User: The target is a knottin from Lupinus, of the scorpion toxin type, with this sequence: MAEAFVKKMTLFIVVTLLVWKIQPAECNALNYPLSPCSQPDCMDNCKRILRELYIIGFCANISSCICIYI

The starting binder is this nanobody, numbered sequentially along its chain: QVQLQESGGGLVQPGGSLTLSCAASGYTGPPIFTGWFRQAPGKENEGVAAILSKNGITTYADSVKGRFTISRDNAKDTVYLRMNSLKPEDTAIYYCASLFEDDDTRKFYIYWGQGTQVTVSS

A model of the two together, with the target as the first chain:
Amino acid sequence: MAEAFVKKMTLFIVVTLLVWKIQPAECNALNYPLSPCSQPDCMDNCKRILRELYIIGFCANISSCICIYI
Amino acid sequence: QVQLQESGGGLVQPGGSLTLSCAASGYTGPPIFTGWFRQAPGKENEGVAAILSKNGITTYADSVKGRFTISRDNAKDTVYLRMNSLKPEDTAIYYCASLFEDDDTRKFYIYWGQGTQVTVSS
Repeated sequence: MAEAFVKKMTLFIVVTLLVWKIQPAECNALNYPLSPCSQPDCMDNCKRILRELYIIGFCANISSCICIYI
Repeated sequence: QVQLQESGGGLVQPGGSLTLSCAASGYTGPPIFTGWFRQAPGKENEGVAAILSKNGITTYADSVKGRFTISRDNAKDTVYLRMNSLKPEDTAIYYCASLFEDDDTRKFYIYWGQGTQVTVSS
């Protein structure tokens, strides 16, 4: 009984840690209208708006800049 | 599941060169971008370079322009960061990351590697 319980708890802990390690991080996105959209301008605007939360900006099209943040 | 593994870090003298590799596995489709980020002690995480899958456009932080080059080998699912003219200020843990969009939820997800240390000693 005690040994089986310890083995079950150990397996649960190991499985939980493995799932957390392999889980992707969800990001937030902000659509920032920017026309024309250039990659440098998109990134500069995303950095200005989001500061330390900023991850990257990219142009979805000629008129839309997507800012990715935590 | 998607996994990213960085390699190629190490100790190098100022002015030296290193190439980092980010090997990806578990892809079911291409990411929106793959990029390199770095964190030095006591500083915020900083984007270094990225390459967009759709159109191959590359972007760089101002501090690395002209010194670093990002490239992708689609046959190997590997992204490279060639770092030339290294400075002590480039000392950091370098992480690769890939961004995906989930079509069902319309949410964005980022996968991070474990990081590789780059040390530029004066």

How does it sit on the target?

Model: Nothing here is measured in a lab; structures and outcomes alike come from computer prediction. The binder's CDR3 runs along a target loop, where F108 and I110 make backbone hydrogen bonds to the target's C27 and A25. Binder K107 forms a salt bridge with target E26, while Y109 and Y111 lie against target P24.

In CDR2, I57 touches Q39 on a target helix, and T59 touches Q39 and M43. The binder's I32, F33, F37, L52 and L99 cover a hydrophobic patch on the target's strands, made of I55, I56, F58 and I68.

User: Each step mutates the binder and is compared with the working design, the best so far. Is predicted binding tighter or looser after F33W?

Model: Looser. F33, in CDR1, rests against the target's I56, and with tryptophan the binder cannot be placed reliably. The larger double ring may not fit there, so F33 stays.

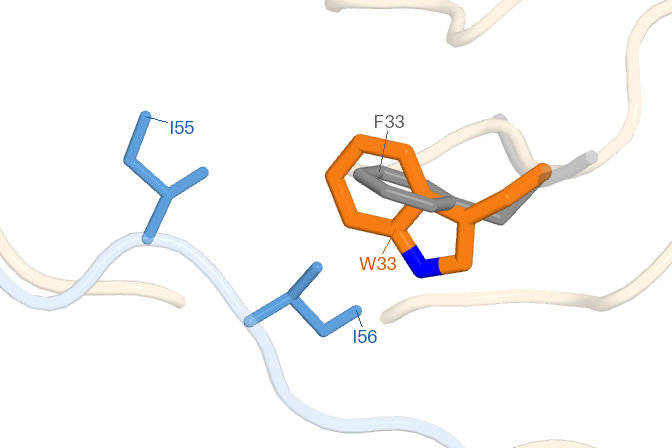
F33W beside target I55 and I56, with the old side chain gray, the new one orange and the target's residues blue. Each close-up shows one of several predicted models, with close polar atoms joined by dashes; the text counts only contacts that most of the models share.

User: Claim: the Y111F variant and the working design are predicted to bind about equally. True or false?

Model: True, about equally. Both rings lie against the target's P24, which suggests that the hydroxyl adds little at this CDR3 position. With nothing gained, the working design keeps Y111.

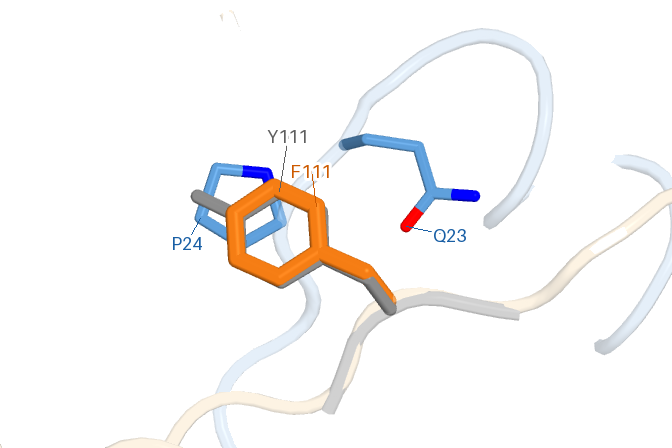
Y111F with target Q23 and P24.

User: Does K107L lose or gain predicted affinity?

Model: It loses affinity. Lysine both lies along the target's E26 and pairs with its negative charge. Leucine cannot make that salt bridge, and the variant has no dependable placement. Hydrophobic contact alone seems a poor substitute, and K107 remains.

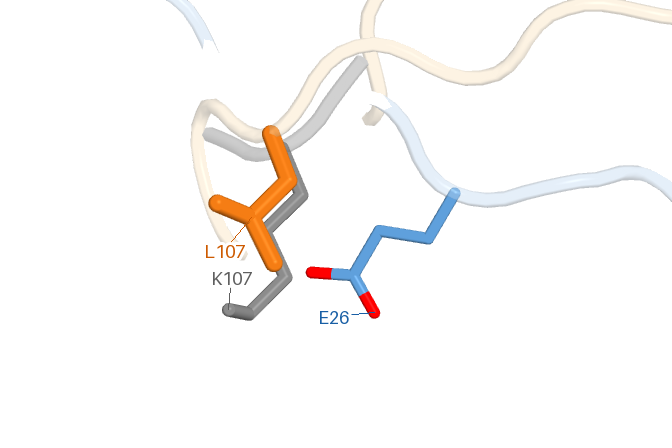
K107L next to target E26.

User: Is the K107E variant predicted to be a stronger binder than the working design?

Model: No, weaker, and again its position on the target is uncertain. Glutamate would face the target's E26 with a like charge. Both replacements remove the positive charge, so the salt bridge is probably what makes lysine worth keeping.

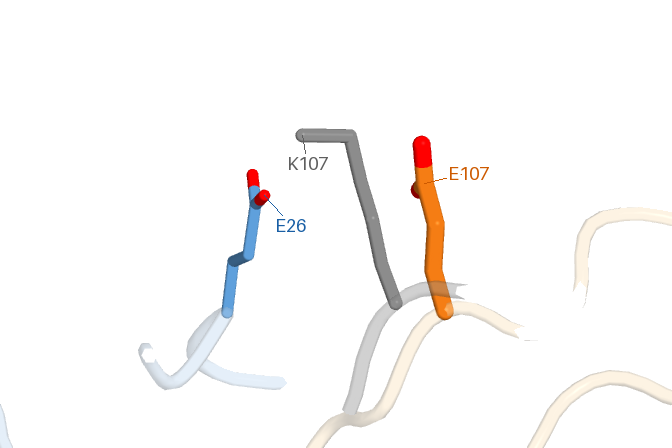
K107E next to target E26.

User: Label Y111L as a predicted gain, loss or neutral change in binding.

Model: Loss. No trustworthy arrangement emerges once leucine replaces the ring that meets the target's P24. Aromatic faces stack well against proline, and since phenylalanine is tolerated, the ring is likely the useful part. Y111 stays.

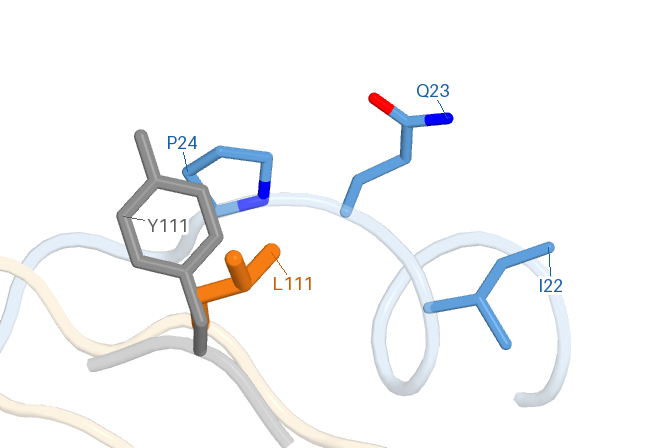
Y111L with target I22, Q23 and P24.

User: True or false: with F108Y, predicted binding falls below that of the working design.

Model: False; it is expected to bind just as well. Tyrosine keeps the backbone hydrogen bond to target C27 and the contacts with A29 and I68, and it also reaches F58 and I66. Those extra contacts bring no clear benefit, so F108 is retained.

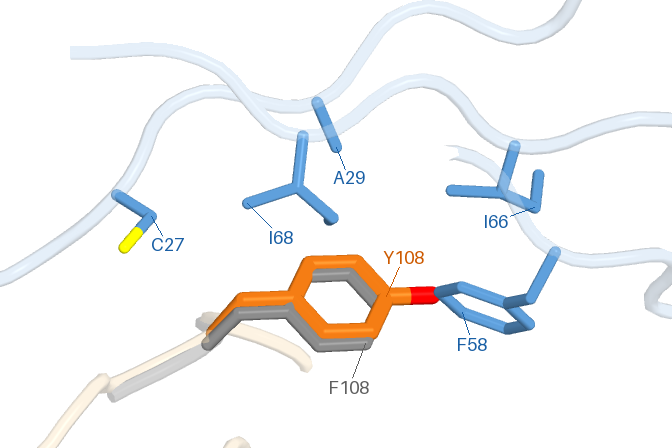
F108Y among target C27, A29, F58, I66 and I68.

User: Tighter or looser predicted binding after I57Y?

Model: Much tighter. Isoleucine at this CDR2 position touches only the target's Q39, whereas tyrosine spreads across Q39, P40 and M43. A broad ring plausibly covers this helix better, as proline and methionine both make good partners for aromatics. Elsewhere, binder F108 picks up target I66, and binder T59 lets go of Q39. I57Y enters the working design.

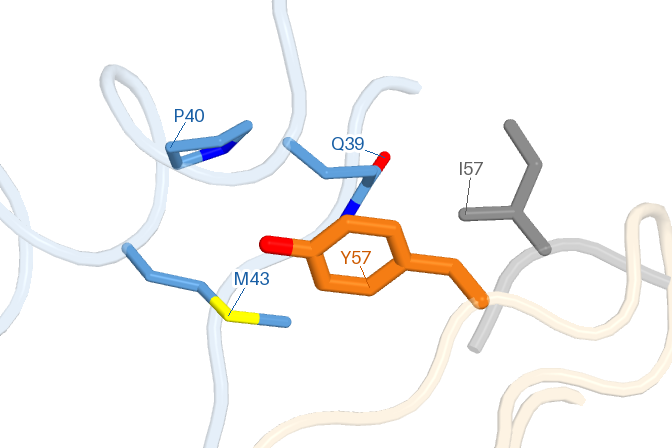
I57Y with target Q39, P40 and M43.

User: Claim: adding F33Y leaves predicted binding about the same. True or false?

Model: False; the variant is predicted to bind far worse. F33 now touches the target's I55 as well as I56, and the tyrosine version finds no reliable fit. Like tryptophan, tyrosine adds bulk and a polar group, which may suit these isoleucines poorly. The mutation is dropped.

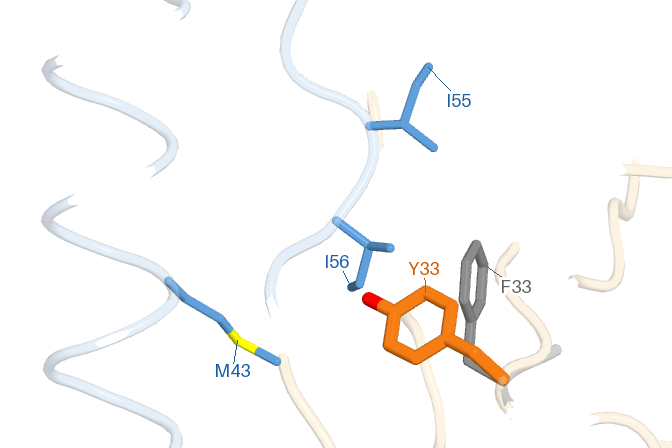
F33Y with target M43, I55 and I56.

User: Do Y57R and Y109W together lose or gain predicted affinity?

Model: They lose a great deal. Arginine replaces the ring covering the target's Q39, P40 and M43, while tryptophan enlarges the one lying against P24 and E26. The resulting complex is too uncertain to interpret, and either mutation or both could be responsible. Neither is kept.

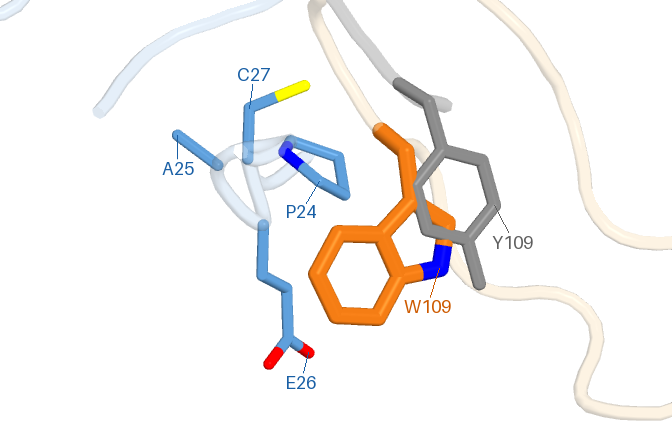
Y109W, one of the two mutations, with target P24, A25, E26 and C27.

User: Is the Y109T variant expected to bind more strongly than the working design?

Model: No, far more weakly, and it cannot be positioned with confidence. Threonine keeps a hydroxyl but is probably too short to span the target's P24 and E26 as tyrosine does. Y109 stays, though the previous step cautions against assuming that any large ring would do.

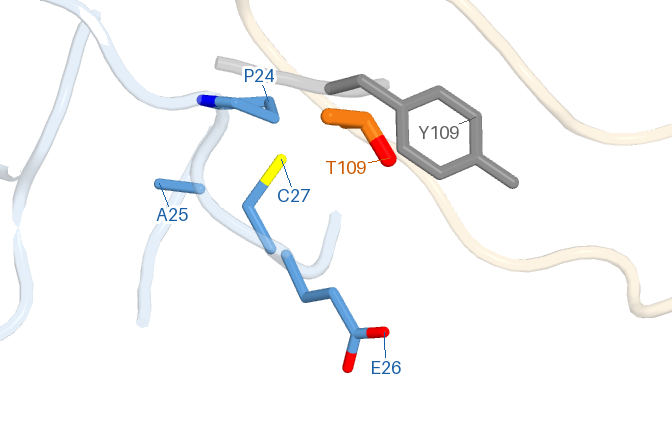
Y109T with target P24, A25, E26 and C27.

User: How would you label F108I for predicted binding: gain, loss or neutral?

Model: A large loss. In the working design, F108 sits among the target's A29, F58, I66 and I68 while its backbone bonds to C27. With isoleucine, no convincing complex forms. Since tyrosine is tolerated earlier, the site seems to need a ring's reach and flat shape as well as hydrophobicity. F108 remains.

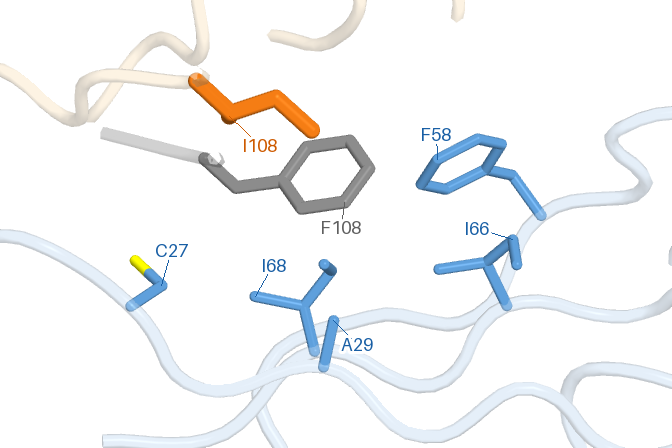
F108I among target C27, A29, F58, I66 and I68.

User: True or false: with L52G and F108W, the binder is no longer predicted to bind as well as the working design.

Model: True, it is predicted to bind far less well. Binder L52 bridges the target's Q39, M43 and F58, while glycine holds no lasting contact. W108 keeps the bond to C27 and still touches A29 and I68, but misses F58 and I66.

The whole binder also shifts. Its F33 moves from target I56 to F58 and A60, its F37 moves from I55 to M43, and its I32 leaves F58. The blame cannot be divided between the two mutations, and both are discarded.

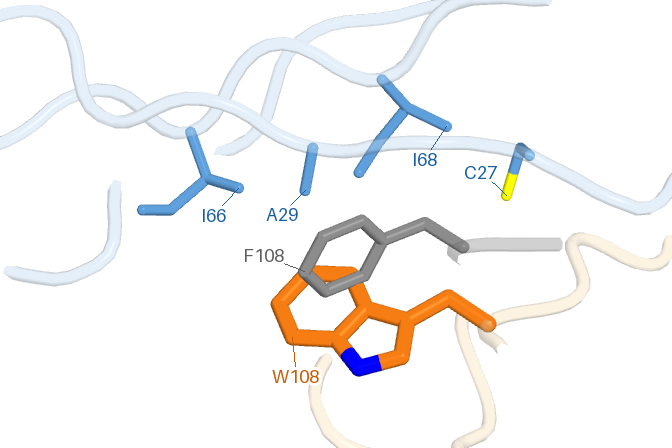
F108W, one of the two mutations, with target C27, A29, I66 and I68.

User: Does predicted binding get tighter or looser after I110L?

Model: Tighter. Leucine keeps the backbone hydrogen bond to the target's A25 but gives up isoleucine's packing against A25 and C27. The binder's framework W112 now meets A25, while its F37 leaves target I55. Moving the side chain's branch away from the backbone may let W112 settle in, though the contacts alone do not clearly explain the gain. I110L joins I57Y in the working design.

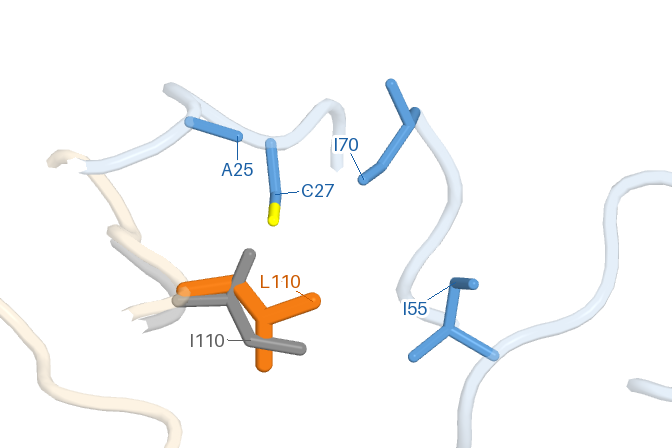
I110L with target A25, C27, I55 and I70.

User: Claim: the L110M variant and this working design have about equal predicted binding. True or false?

Model: False; the variant is predicted to bind worse. Methionine keeps the backbone bond to target A25 and touches C27, and binder F37 returns to I55, but W112 loses A25. That resembles the isoleucine arrangement, hinting that seating W112 matters more than touching C27. L110 stays.

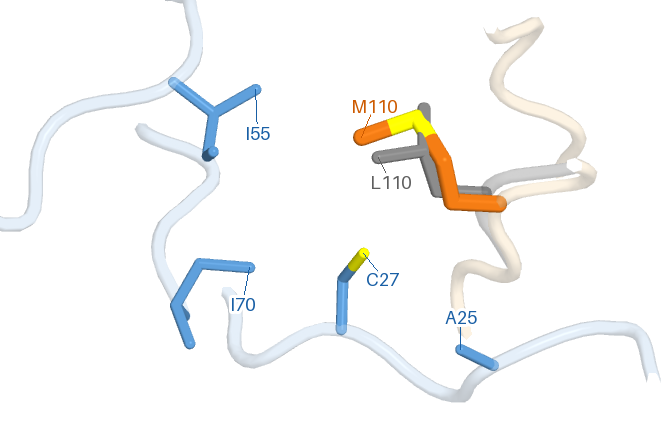
L110M with target A25, C27, I55 and I70.

User: With L110 in place, does F33Y lose or gain predicted affinity?

Model: It loses affinity, though less sharply than before. This time the complex can be modelled, and tyrosine touches the target's I56 but loses phenylalanine's contact with I55. That again suggests a poor fit for anything larger or more polar than phenylalanine. It is not carried forward.

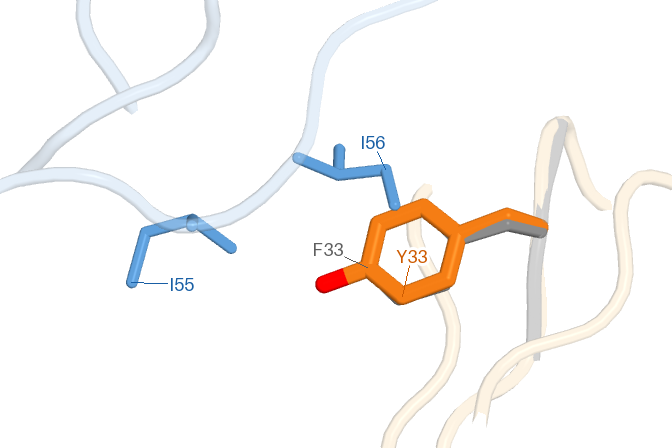
F33Y with target I55 and I56.

User: Is the K54R variant a stronger binder in the prediction?

Model: No, equivalent. This CDR2 lysine only grazes the target's A60, and arginine brushes C59 and A60. Swapping one long, positive side chain for another at the rim of the interface apparently changes little, so K54 stays.

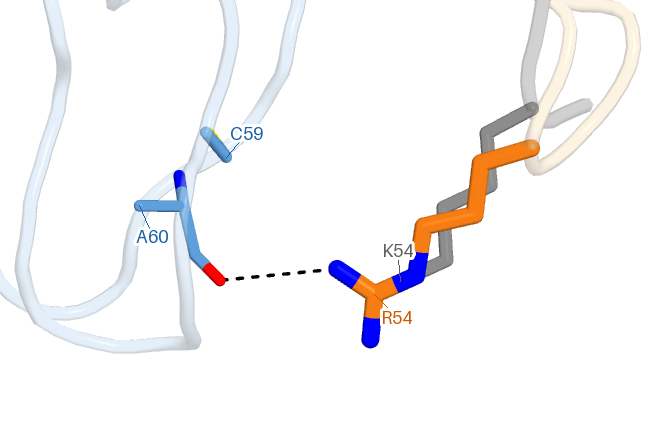
K54R near target C59 and A60.

User: Label the combination of F33A and N55D as a predicted gain, loss or neutral change.

Model: Gain. Alanine gives up the ring's packing against the target's I55 and I56, leaving only a faint touch on I56. In CDR2, binder N55 only skims target Q39, whereas D55 forms a hydrogen bond to it, and a carboxylate is a good acceptor for a glutamine amide. The benefit could come from that bond, from relieved crowding at binder position 33, or from both, as neither mutation is tested alone. Both are carried forward.

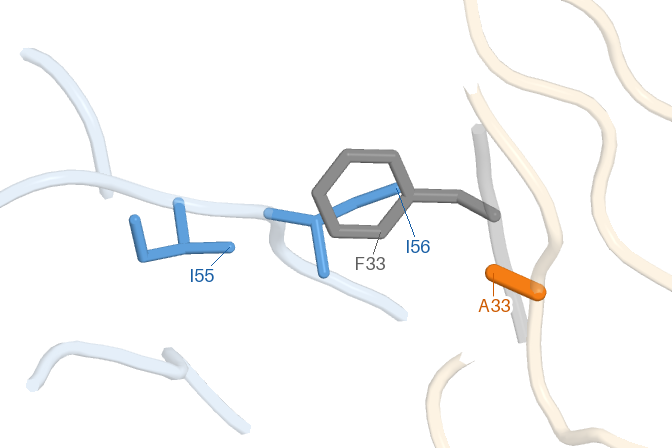
F33A, one of the two mutations, with target I55 and I56.

User: Which design comes out best overall?

Model: The one carrying F33A, N55D, I57Y and I110L. It is predicted to bind far better than the starting design, and its interface is modelled with confidence.

Its sequence is: QVQLQESGGGLVQPGGSLTLSCAASGYTGPPIATGWFRQAPGKENEGVAAILSKDGYTTYADSVKGRFTISRDNAKDTVYLRMNSLKPEDTAIYYCASLFEDDDTRKFYLYWGQGTQVTVSS

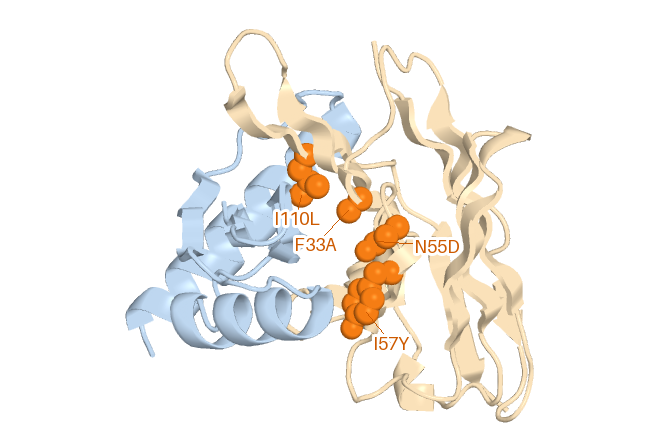
The whole final complex, with the target pale blue, the binder pale orange and the side chains that differ from the start as orange spheres.

User: So what does this target want from a binder?

Model: Along the target's loop, the predictions favor a CDR3 held by backbone hydrogen bonds from binder positions 108 and 110. They favor lysine at 107 opposite target E26, phenylalanine or tyrosine at 108 against the hydrophobic strands, and tyrosine at 109 with an aromatic ring at 111 around target P24. Leucine is preferred at 110, where it accompanies binder W112 resting on target L18 and A25 and hydrogen-bonding to Q23.

At the target's helix, they favor tyrosine at binder position 57 across Q39, P40 and M43, the largest single improvement. Aspartate at 55, bonded to Q39, is favored together with alanine at 33. The binder's hydrophobic I32, L52 and L99 cover target F58, though none is tested on its own.

The predictions argue against removing the positive charge at 107, replacing the rings at 108, 109 or 111 with smaller non-aromatic side chains, using methionine at 110, or enlarging 33 to tyrosine or tryptophan. They also disfavor the pairs Y57R with Y109W and L52G with F108W.